Researcher: The target is a bacterial phosphoserine phosphatase.

Target sequence: MNHFVLTLIGNAKSAPIESIHLAKIYRNFATILKTDWLAENEACDIFLKTMLSTTNIAEKARDALSGTKIDTVCTPINGRRKKILISDMDSTIINQECIDELGDAVGLGSEIKEITASLVRGEVSVADAMRKRLAMLKGMEYHLLESVYNKRISLKPGAQTLVQTMRHHGAFCTLVSGGFTFFTRRIAERIGFHHHQGNELVFEGGKLTGKIPEPLLGRSAKLNTLTSLCAEKGLQPSDVLAVGDGANDIEMIKGAGLGVAFHNSNSLKKYANACINHGDLTALLYIQGFRKSEFVLS

Starting minibinder: MTPEERREKLMDGVTNMLANVMYAKQGPKMAKKSFAKFKGVYAKAKAEFTPEEIDDVINEVLSRASPEDRKKFLKWLKAAQ

The two are predicted to dock like this:
């Protein structure tokens, strides 16, 4: 029998954790060692002993709380606080897909979104989709890209708190994207990632060339960054929290000790150690055992 | 109601009493509110079930509880009599 932590994550205002939710959890598990509140009405750790796997514990808890907006995550008790954060950008740290916002800014939004949709359906390769979309943006002026960043790109709730809190407690925070360093650099500077990675945009005469330097970051690029950081810092994959929202994150999520599918419809969640379906990015702090009183608020 | 259904109803009630003990750990304001709910559920159980039935189910529910929660439950049980 192993010891685990089941973390319940609600919202103090819109989806509070109530005594009835604790009763439903208690009815479903044989041995509860203790309970500990991480935030009033919002986050609760339940320490339990069982023969079940972390996946089965989380699923059993989710089923017991069916119809609520409470996330349920199970982690091993040892090594809960992670030493590396590696995060996807688009639709994970920010609300948008940057390439789609660039397309909208030049009146090509429908065409760019259709290529993105074709990629999601598996009708084109990642590389071909990127080449096609970027070619359509040829001639776009640098200051218009700055305007898109400033006017169209917004952080997901809890993004800054997540990064600054983990950084404050000694974690190395990395932002990885199949998109562009133009955006990853700005986001990393804004919220405090130590490192960022993406493809380079090329300008001539202040305008996009419509070409992208080869080789493009491949589907393994995020996992390769994870592996390299671990080697460089003398750490293991078990020290890593990885978060993403899409199929391009599968290898990274599988490679991390704590791989999180964040607001994902179905393509990623079967590969993740944890699913956050309702909470914001501060949920990633609760599943590591951080109390709300330890958050670096901004 | 079958004997099994009767026992499950009491099991639900006593589990709700324990859940209010667990919920109270958040602080004194929640503890006061939760004790009122604990008392209400206990009073309903006493009106419908025998002392022997209640004690048997309490023992089963508390057998899975943490030592801290068991101790607090028993303290609240005495205070609610």
């Amino acid at each position: 029998m192993n010891h685990f932590v089941l973390t319940l994550i609600g919202n103090a205002k819109s989806a509070p954790i109530e005594s009835i939710h604790l009763a439903k959890i208690y009815r479903n598990f044989a041995t509860i060692l203790k309970t500990d509140w991480l935030a009033e009405n919002e986050a609760c750790d339940i320490f339990l002993k069982t023969m079940l796997s972390t996946t089965n514990i989380a699923e059993k808890a989710r089923d017991a709380l069916s119809g609520t907006k409470i996330d349920t995550v199970c982690t091993p008790i040892n090594g809960r606080r992670k030493k590396i954060l590696i995060s996807d950008m688009d639709s994970t740290i920010i609300n948008q897909e940057c390439i789609d916002e660039l397309g909208d800014a030049v009146g090509l939004g429908s065409e760019i979104k259709e290529i993105t949709a074709s990629l999601v359906r598996g009708e084109v390769s990642v590389a071909d989709a990127m080449r096609k979309r970027l070619a359509m943006l040829k001639g776009m002026e640098y200051h218009l890209l700055e305007s898109v960043y400033n006017k169209r790109i917004s952080l997901k709730p809890g993004a800054q708190t997540l990064v600054q809190t983990m950084r404050h407690h000694g974690a190395f925070c990395t932002l990885v994207s199949g998109g562009f360093t133009f955006f990853t650099r700005r986001i990393a500077e804004r919220i405090g990632f130590h490192h960022h990675q993406g493809n380079e945009l090329v300008f001539e005469g202040g305008k996009l060339t419509g070409k992208i330097p080869e080789p493009l970051l491949g589907r393994s690029a995020k996992l390769n960054t994870l592996t390299s950081l671990c080697a460089e810092k003398g750490l293991q994959p078990s020290d890593v929290l990885a978060v993403g929202d899409g199929a391009n994150d599968i290898e990274m999520i599988k490679g991390a000790g704590l791989g999180v599918a964040f607001h994902n419809s179905n393509s990623l969640k079967k590969y993740a150690n944890a699913c956050i379906n309702h909470g914001d990015l501060t949920a990633l702090l609760y599943i590591q055992g951080f109390r709300k009183s330890e958050f670096v608020l901004s | 109601m079958t004997p099994e259904e009767r026992r499950e109803k009491l099991m639900d009630g006593v589990t709700n009493m324990l859940a209010n003990v667990m919920y109270a750990k958040q602080g004194p304001k929640m503890a006061k509110k939760s004790f009122a709910k604990f008392k209400g559920v206990y009073a309903k159980a006493k009106a419908e079930f025998t002392p022997e039935e209640i004690d048997d189910v309490i023992n089963e529910v508390l057998s899975r509880a943490s030592p801290e929660d068991r101790k607090k439950f028993l303290k609240w049980l005495k205070a609610a009599q």

Modeller: Every structure and change in binding described here is a computational prediction, not an experimental observation.

Researcher: Is binding to the target enhanced by the V61R variant?

Modeller: No, predicted binding is greatly diminished. In the binder's third helix, the backbone of Val61 hydrogen-bonds to target Tyr26. With arginine there, no reliable bound arrangement emerges. Arginine has the same backbone, so its long, charged side chain is the likely problem beside that aromatic ring.

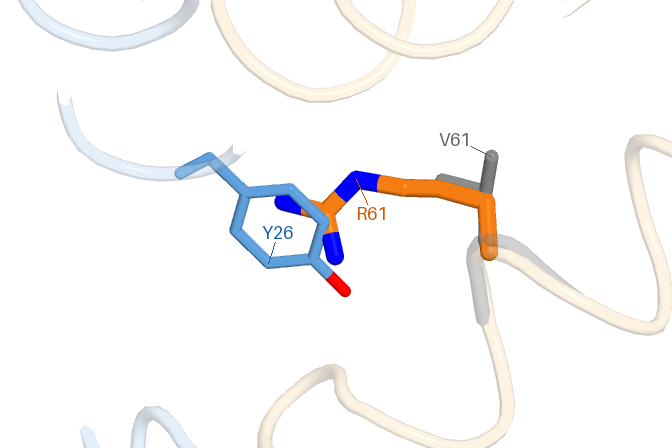
V61R is overlaid on the earlier design's pose near target Tyr26, with the old side chain gray, the new one orange and the target blue. Throughout, dashed lines are the polar contacts of just the one model drawn; the discussion ignores those that don't recur across predictions.

Researcher: Determine whether binding rises after N16L.

Modeller: Yes, it is predicted to rise. Asn16, in the binder's first helix, only grazes target Ile20 and Ala23, whereas leucine settles against both and against Ser19. A nonpolar side chain probably suits this largely hydrophobic patch better than an amide does. N16L is carried forward in the best design so far.

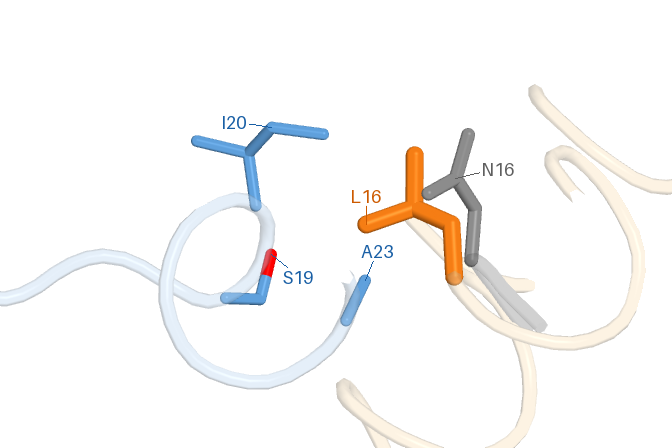
N16L is shown with target Ser19, Ile20 and Ala23.

Researcher: Would you expect M30E to loosen this binder's hold on the target?

Modeller: No, the modelled hold is about the same. Met30, in the binder's second helix, brushes target Glu40 and Asn41. Glutamate makes fuller contact with Glu40 but brings two negative charges together, and the effects may offset each other. Methionine stays.

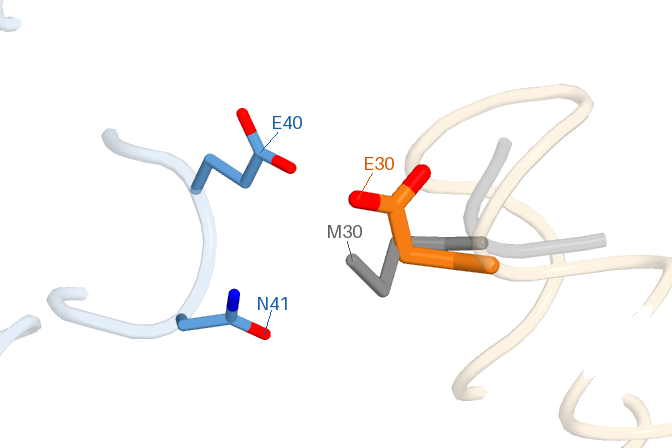
M30E is shown with target Glu40 and Asn41.

Researcher: Does L18R enhance binding?

Modeller: No, it sharply diminishes predicted binding. Leu18 in the binder's first helix rests against target Tyr26, and the arginine variant cannot be placed on the target with confidence. Introducing a charge probably spoils the hydrophobic cover that leucine gives the ring.

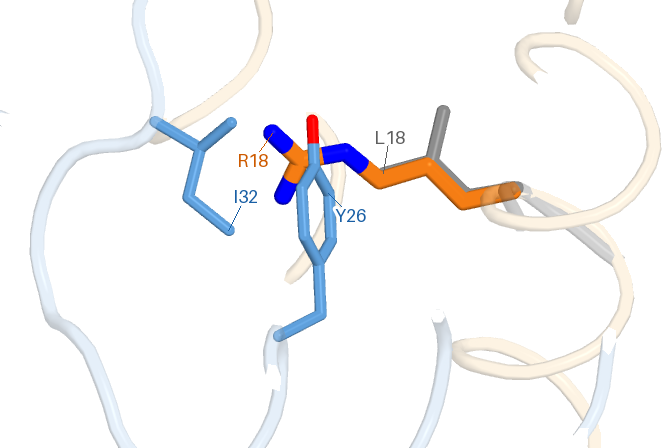
L18R is overlaid on the earlier design's pose near target Tyr26 and Ile32.

Researcher: Tell me whether binding rises after M22Y.

Modeller: No, it falls steeply in the prediction. Binder Met22 lies against target Tyr26 and makes a backbone hydrogen bond with Trp37, linking the target's helix and strand. The tyrosine variant has no dependable binding position. A flexible methionine may fit a space that cannot take a broad, rigid ring.

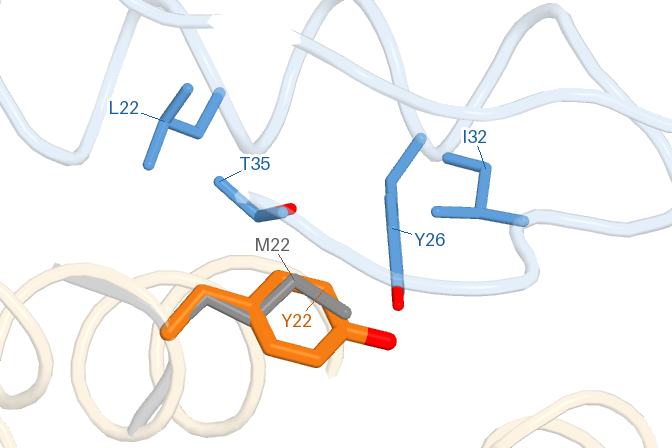
M22Y is overlaid on the earlier design's pose near target Leu22, Tyr26, Ile32 and Thr35.

Researcher: Would you expect Q26K to loosen the hold?

Modeller: Yes, the predicted hold loosens greatly. Gln26 in the binder's first helix contacts target Trp37 and Glu40 and hydrogen-bonds to the backbone of Asn41. Lysine keeps both contacts but loses the bond. This suggests that a well-placed amide is worth more here than a positive charge near Glu40.

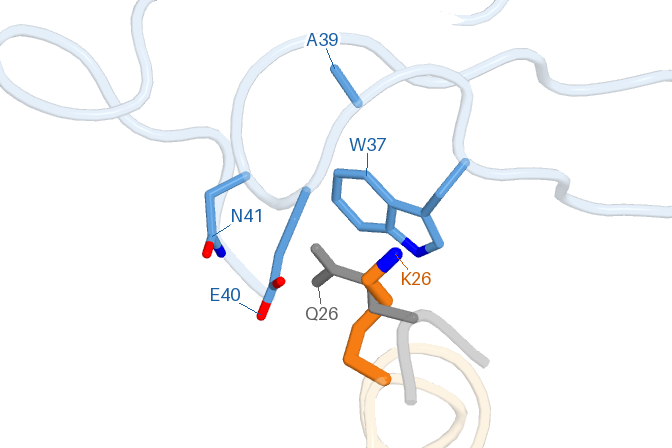
Q26K is shown with target Trp37, Ala39, Glu40 and Asn41.

Researcher: Is binding enhanced by the Y23M variant?

Modeller: Yes, predicted binding is enhanced. Binder Tyr23 sits against target Glu18, Ser19, Leu22 and Trp37, and hydrogen-bonds to Asn41 and the Ile17 backbone. Methionine gives up both bonds but keeps those other contacts, perhaps fitting more comfortably because it can bend.

Its neighbours adjust too. Binder Met22 gains contact with target Leu22, and binder Lys25 gains hydrogen bonds to the backbone and side chain of target Thr35. Meanwhile, binder Leu16 loses target Ile20 and Ala23, and binder Asn20 loses its bond to target Ser19. Y23M joins N16L in the best design so far.

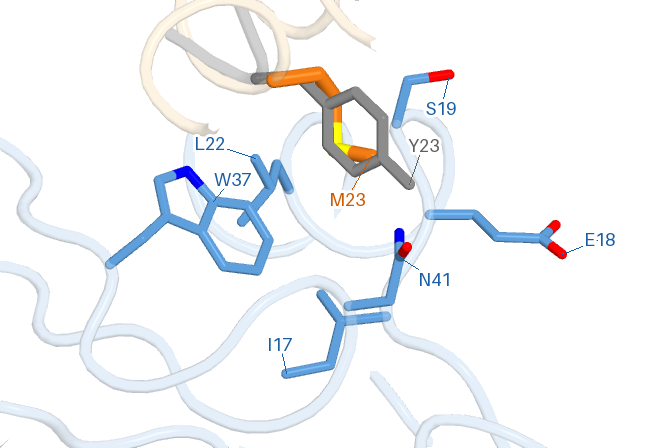
Y23M is shown with target Ile17, Glu18, Ser19, Leu22, Trp37 and Asn41.

Researcher: Determine whether binding rises after S66K.

Modeller: No, computed binding stays about flat. Ser66, in a binder loop, skims target Ile32, Leu33 and Lys34, while the new lysine lies against Lys34. Elsewhere, gains and losses appear to balance: for example, binder Asn20 regains its bond to target Ser19, but binder Leu18 loses target Tyr26. Serine stays.

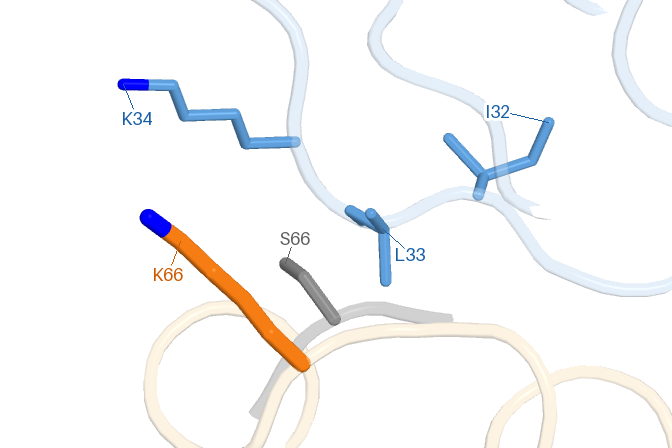
S66K is shown with target Ile32, Leu33 and Lys34.

Researcher: Would A19M loosen the binder's hold?

Modeller: Yes, it is predicted to loosen it greatly. Ala19 in the binder's first helix nestles against Ser19, Leu22 and Ala23 of the target helix. Methionine keeps these and reaches Tyr26, but binder Met22 loses target Leu22, and binder Val61 stops resting against Tyr26. The extra bulk may disturb the close fit of the two helices.

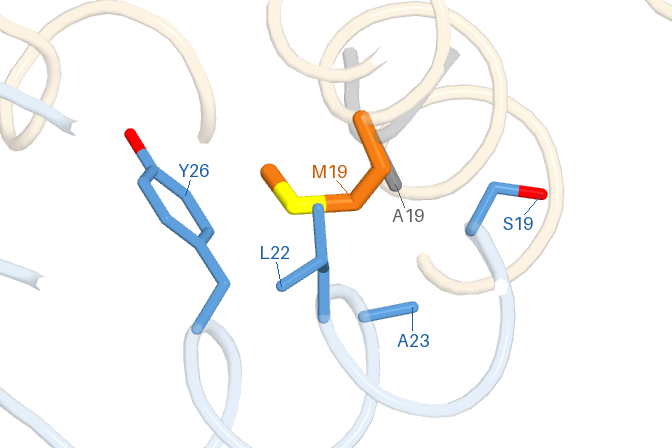
A19M is shown with target Ser19, Leu22, Ala23 and Tyr26.

Researcher: Is binding enhanced by A19Q?

Modeller: No, it is much diminished in the prediction. Alanine's fit against target Ser19, Leu22 and Ala23 gives way to a complex with no trustworthy arrangement. Glutamine probably needs too much room, and burying its polar amide could add to the cost.

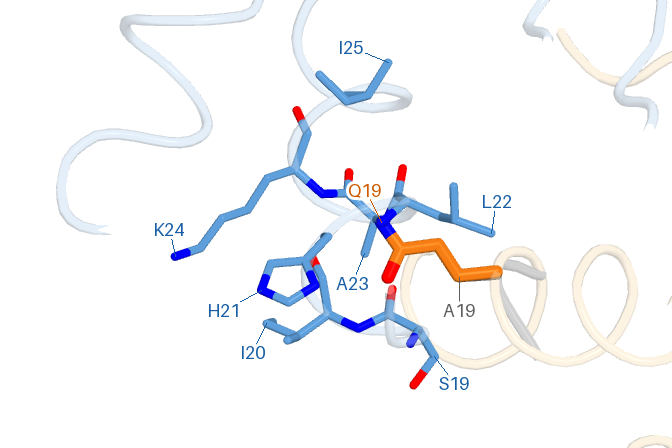
A19Q is overlaid on the earlier design's pose near target residues Ser19 through Ile25.

Researcher: Does binding rise after A19H?

Modeller: No, predicted binding falls a long way. Where alanine tucks against the target helix, histidine leaves the binder's placement uncertain. Its ring differs chemically from both methionine and glutamine, which points to size as the shared difficulty.

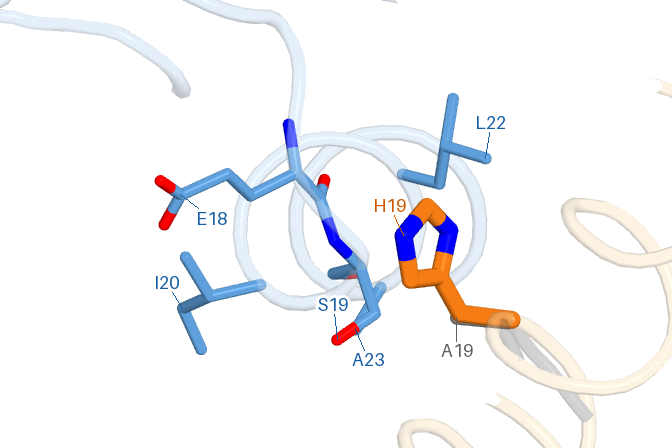
A19H is overlaid on the earlier design's pose near target Glu18, Ser19, Ile20, Leu22 and Ala23.

Researcher: Would you expect T15I to loosen the hold?

Modeller: No, the computed hold is essentially unchanged. At this spot in the binder's first helix, threonine and isoleucine both meet target Ala23, Tyr26 and Arg27. Both branch near the backbone, so shape may matter more than the hydroxyl. Binder Arg64 loses a hydrogen bond to the Tyr26 backbone, with no evident net cost. Threonine stays.

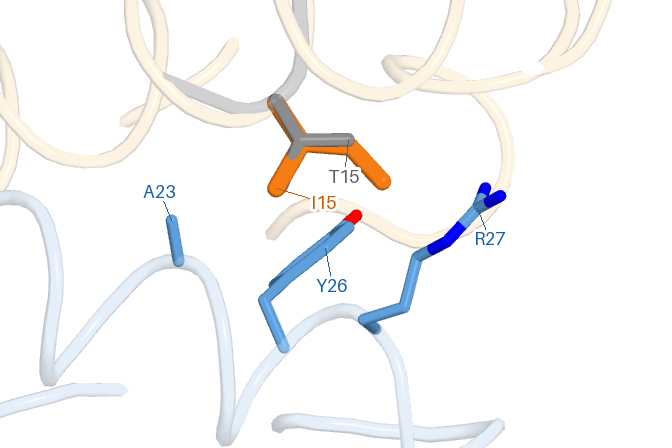
T15I is shown with target Ala23, Tyr26 and Arg27.

Researcher: Is binding enhanced by the N20H variant?

Modeller: No, it is predicted to be essentially unaltered. Binder Asn20 makes only glancing contact with target Ser19. Histidine leans on that serine more fully, but binder Met22 loses target Tyr26, possibly cancelling any benefit. The substitution is not kept.

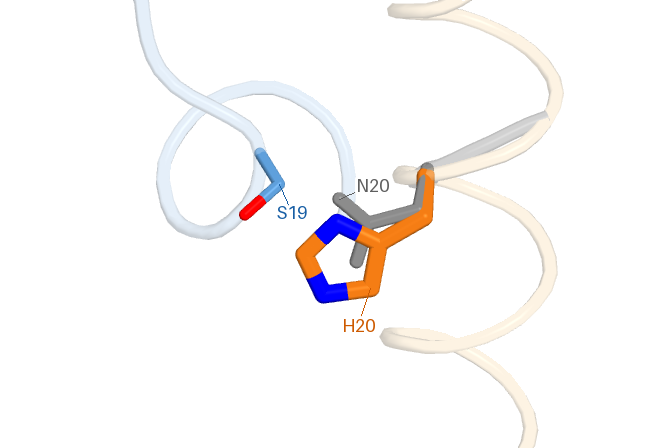
N20H is shown with target Ser19.

Researcher: Determine whether binding rises after K71E.

Modeller: No, modelled binding stays level. This position is in the binder's fourth helix, where neither lysine nor glutamate makes lasting contact with the target. That probably explains why even a charge reversal matters little. Lysine stays.

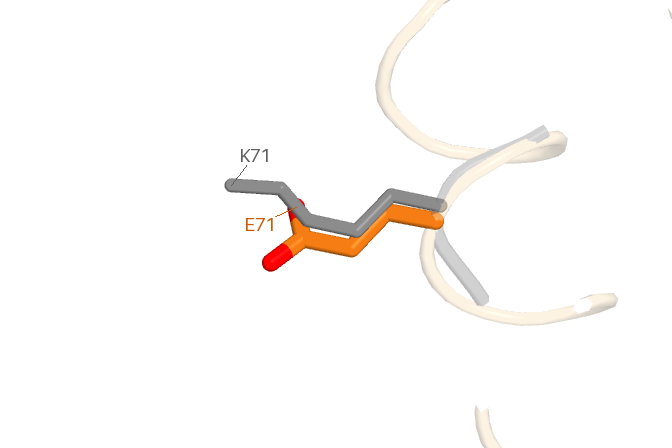
K71E is shown with no target residue close enough to draw.

Researcher: Would you expect E60D to loosen the hold?

Modeller: No, the predicted hold is much the same. Neither Glu60 nor the shorter aspartate, in the binder's third helix, consistently reaches the target. Nearby, binder Arg64 gains a backbone hydrogen bond to target Tyr26 while binder Val61 stops resting against it, apparently an even trade. This step is not carried forward.

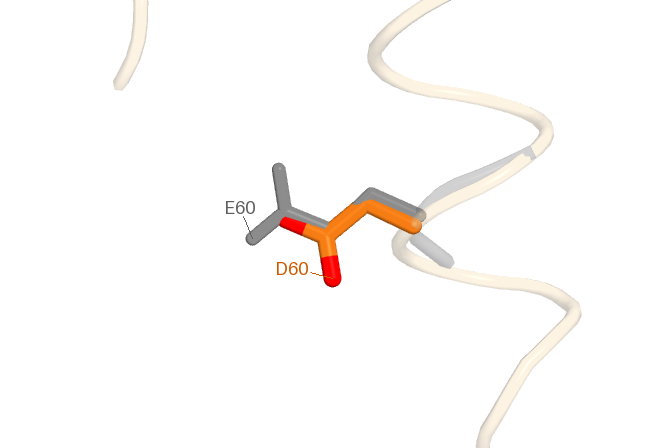
E60D is shown with no target residue close enough to draw.

Researcher: Does E8N enhance binding?

Modeller: No, computed binding is essentially unaltered. Glu8, early in the binder's first helix, forms a salt bridge with target Arg27, which asparagine scarcely reaches. Binder Asp12 also pairs with Arg27 and may make that bridge dispensable. Glutamate stays.

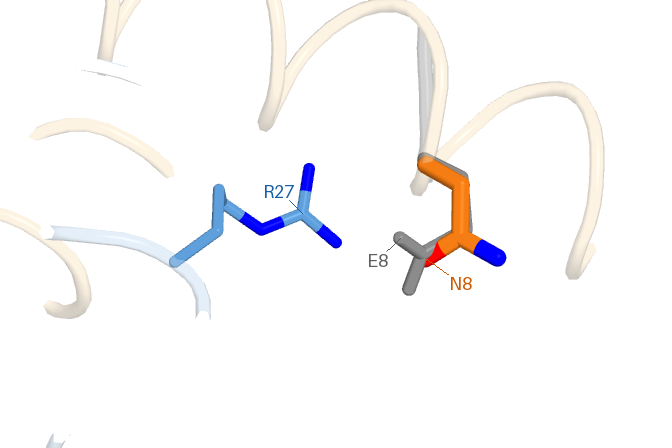
E8N is shown with target Arg27.

Researcher: Tell me whether binding rises after A19L.

Modeller: No, it is predicted to fall sharply. Alanine fits against target Ser19, Leu22 and Ala23, but leucine yields no convincing complex. Leucine is nonpolar, so polarity alone cannot explain the losses at this position. Lack of space would account for all four substitutions.

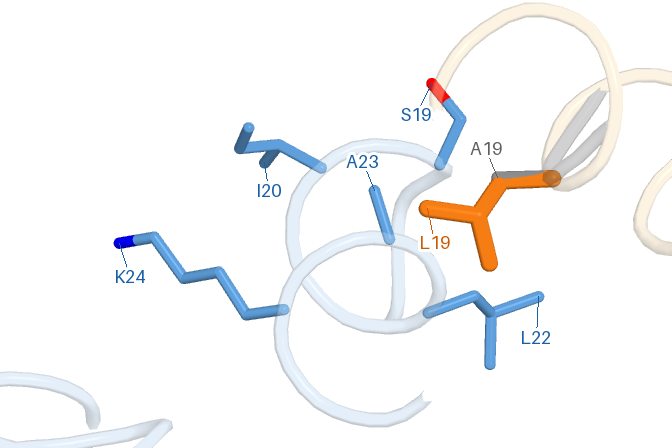
A19L is overlaid on the earlier design's pose near target Ser19, Ile20, Leu22, Ala23 and Lys24.

Researcher: Which design is best overall?

Modeller: The N16L+Y23M variant, which is predicted to bind far better than the start and has a confidently modelled interface.

Final sequence: MTPEERREKLMDGVTLMLANVMMAKQGPKMAKKSFAKFKGVYAKAKAEFTPEEIDDVINEVLSRASPEDRKKFLKWLKAAQ

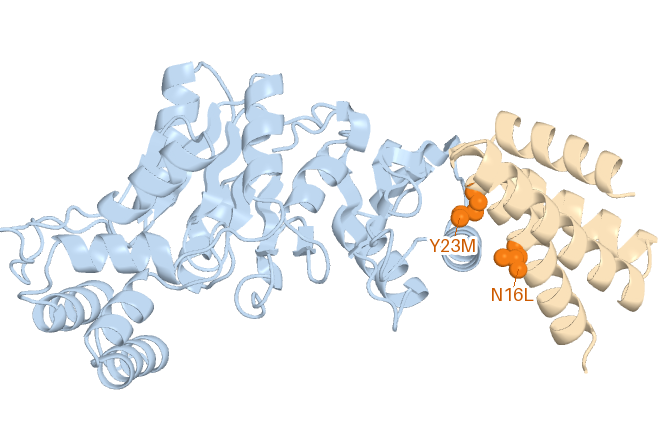
The whole final complex is shown with the target pale blue, the binder pale orange and the N16L+Y23M side chains as orange spheres.

Researcher: What does this target want from a binder?

Modeller: The predictions favor a first helix lying close against the target helix from Ser19 to Arg27. On the binder, that means a small residue at 19, alanine, surrounded by nonpolar side chains: leucine at 16 and 18, and flexible methionine rather than tyrosine at 22 and 23. Threonine and isoleucine serve about equally at 15.

Polar contacts flank this core. At one end, binder Gln26 bonds to the backbone of target Asn41, and binder Lys25 to target Thr35. At the other, binder Glu8 and Asp12 pair with target Arg27, though Glu8 appears replaceable. Binder Val61, Arg64 and Ala65 add contacts around target Tyr26.

The predictions argue against enlarging binder Ala19, putting arginine at 18 or 61 beside target Tyr26, or trading the amide at binder position 26 for lysine. The substitutions at binder positions 20, 30, 60, 66 and 71, at or beyond the interface's edge, make little predicted difference.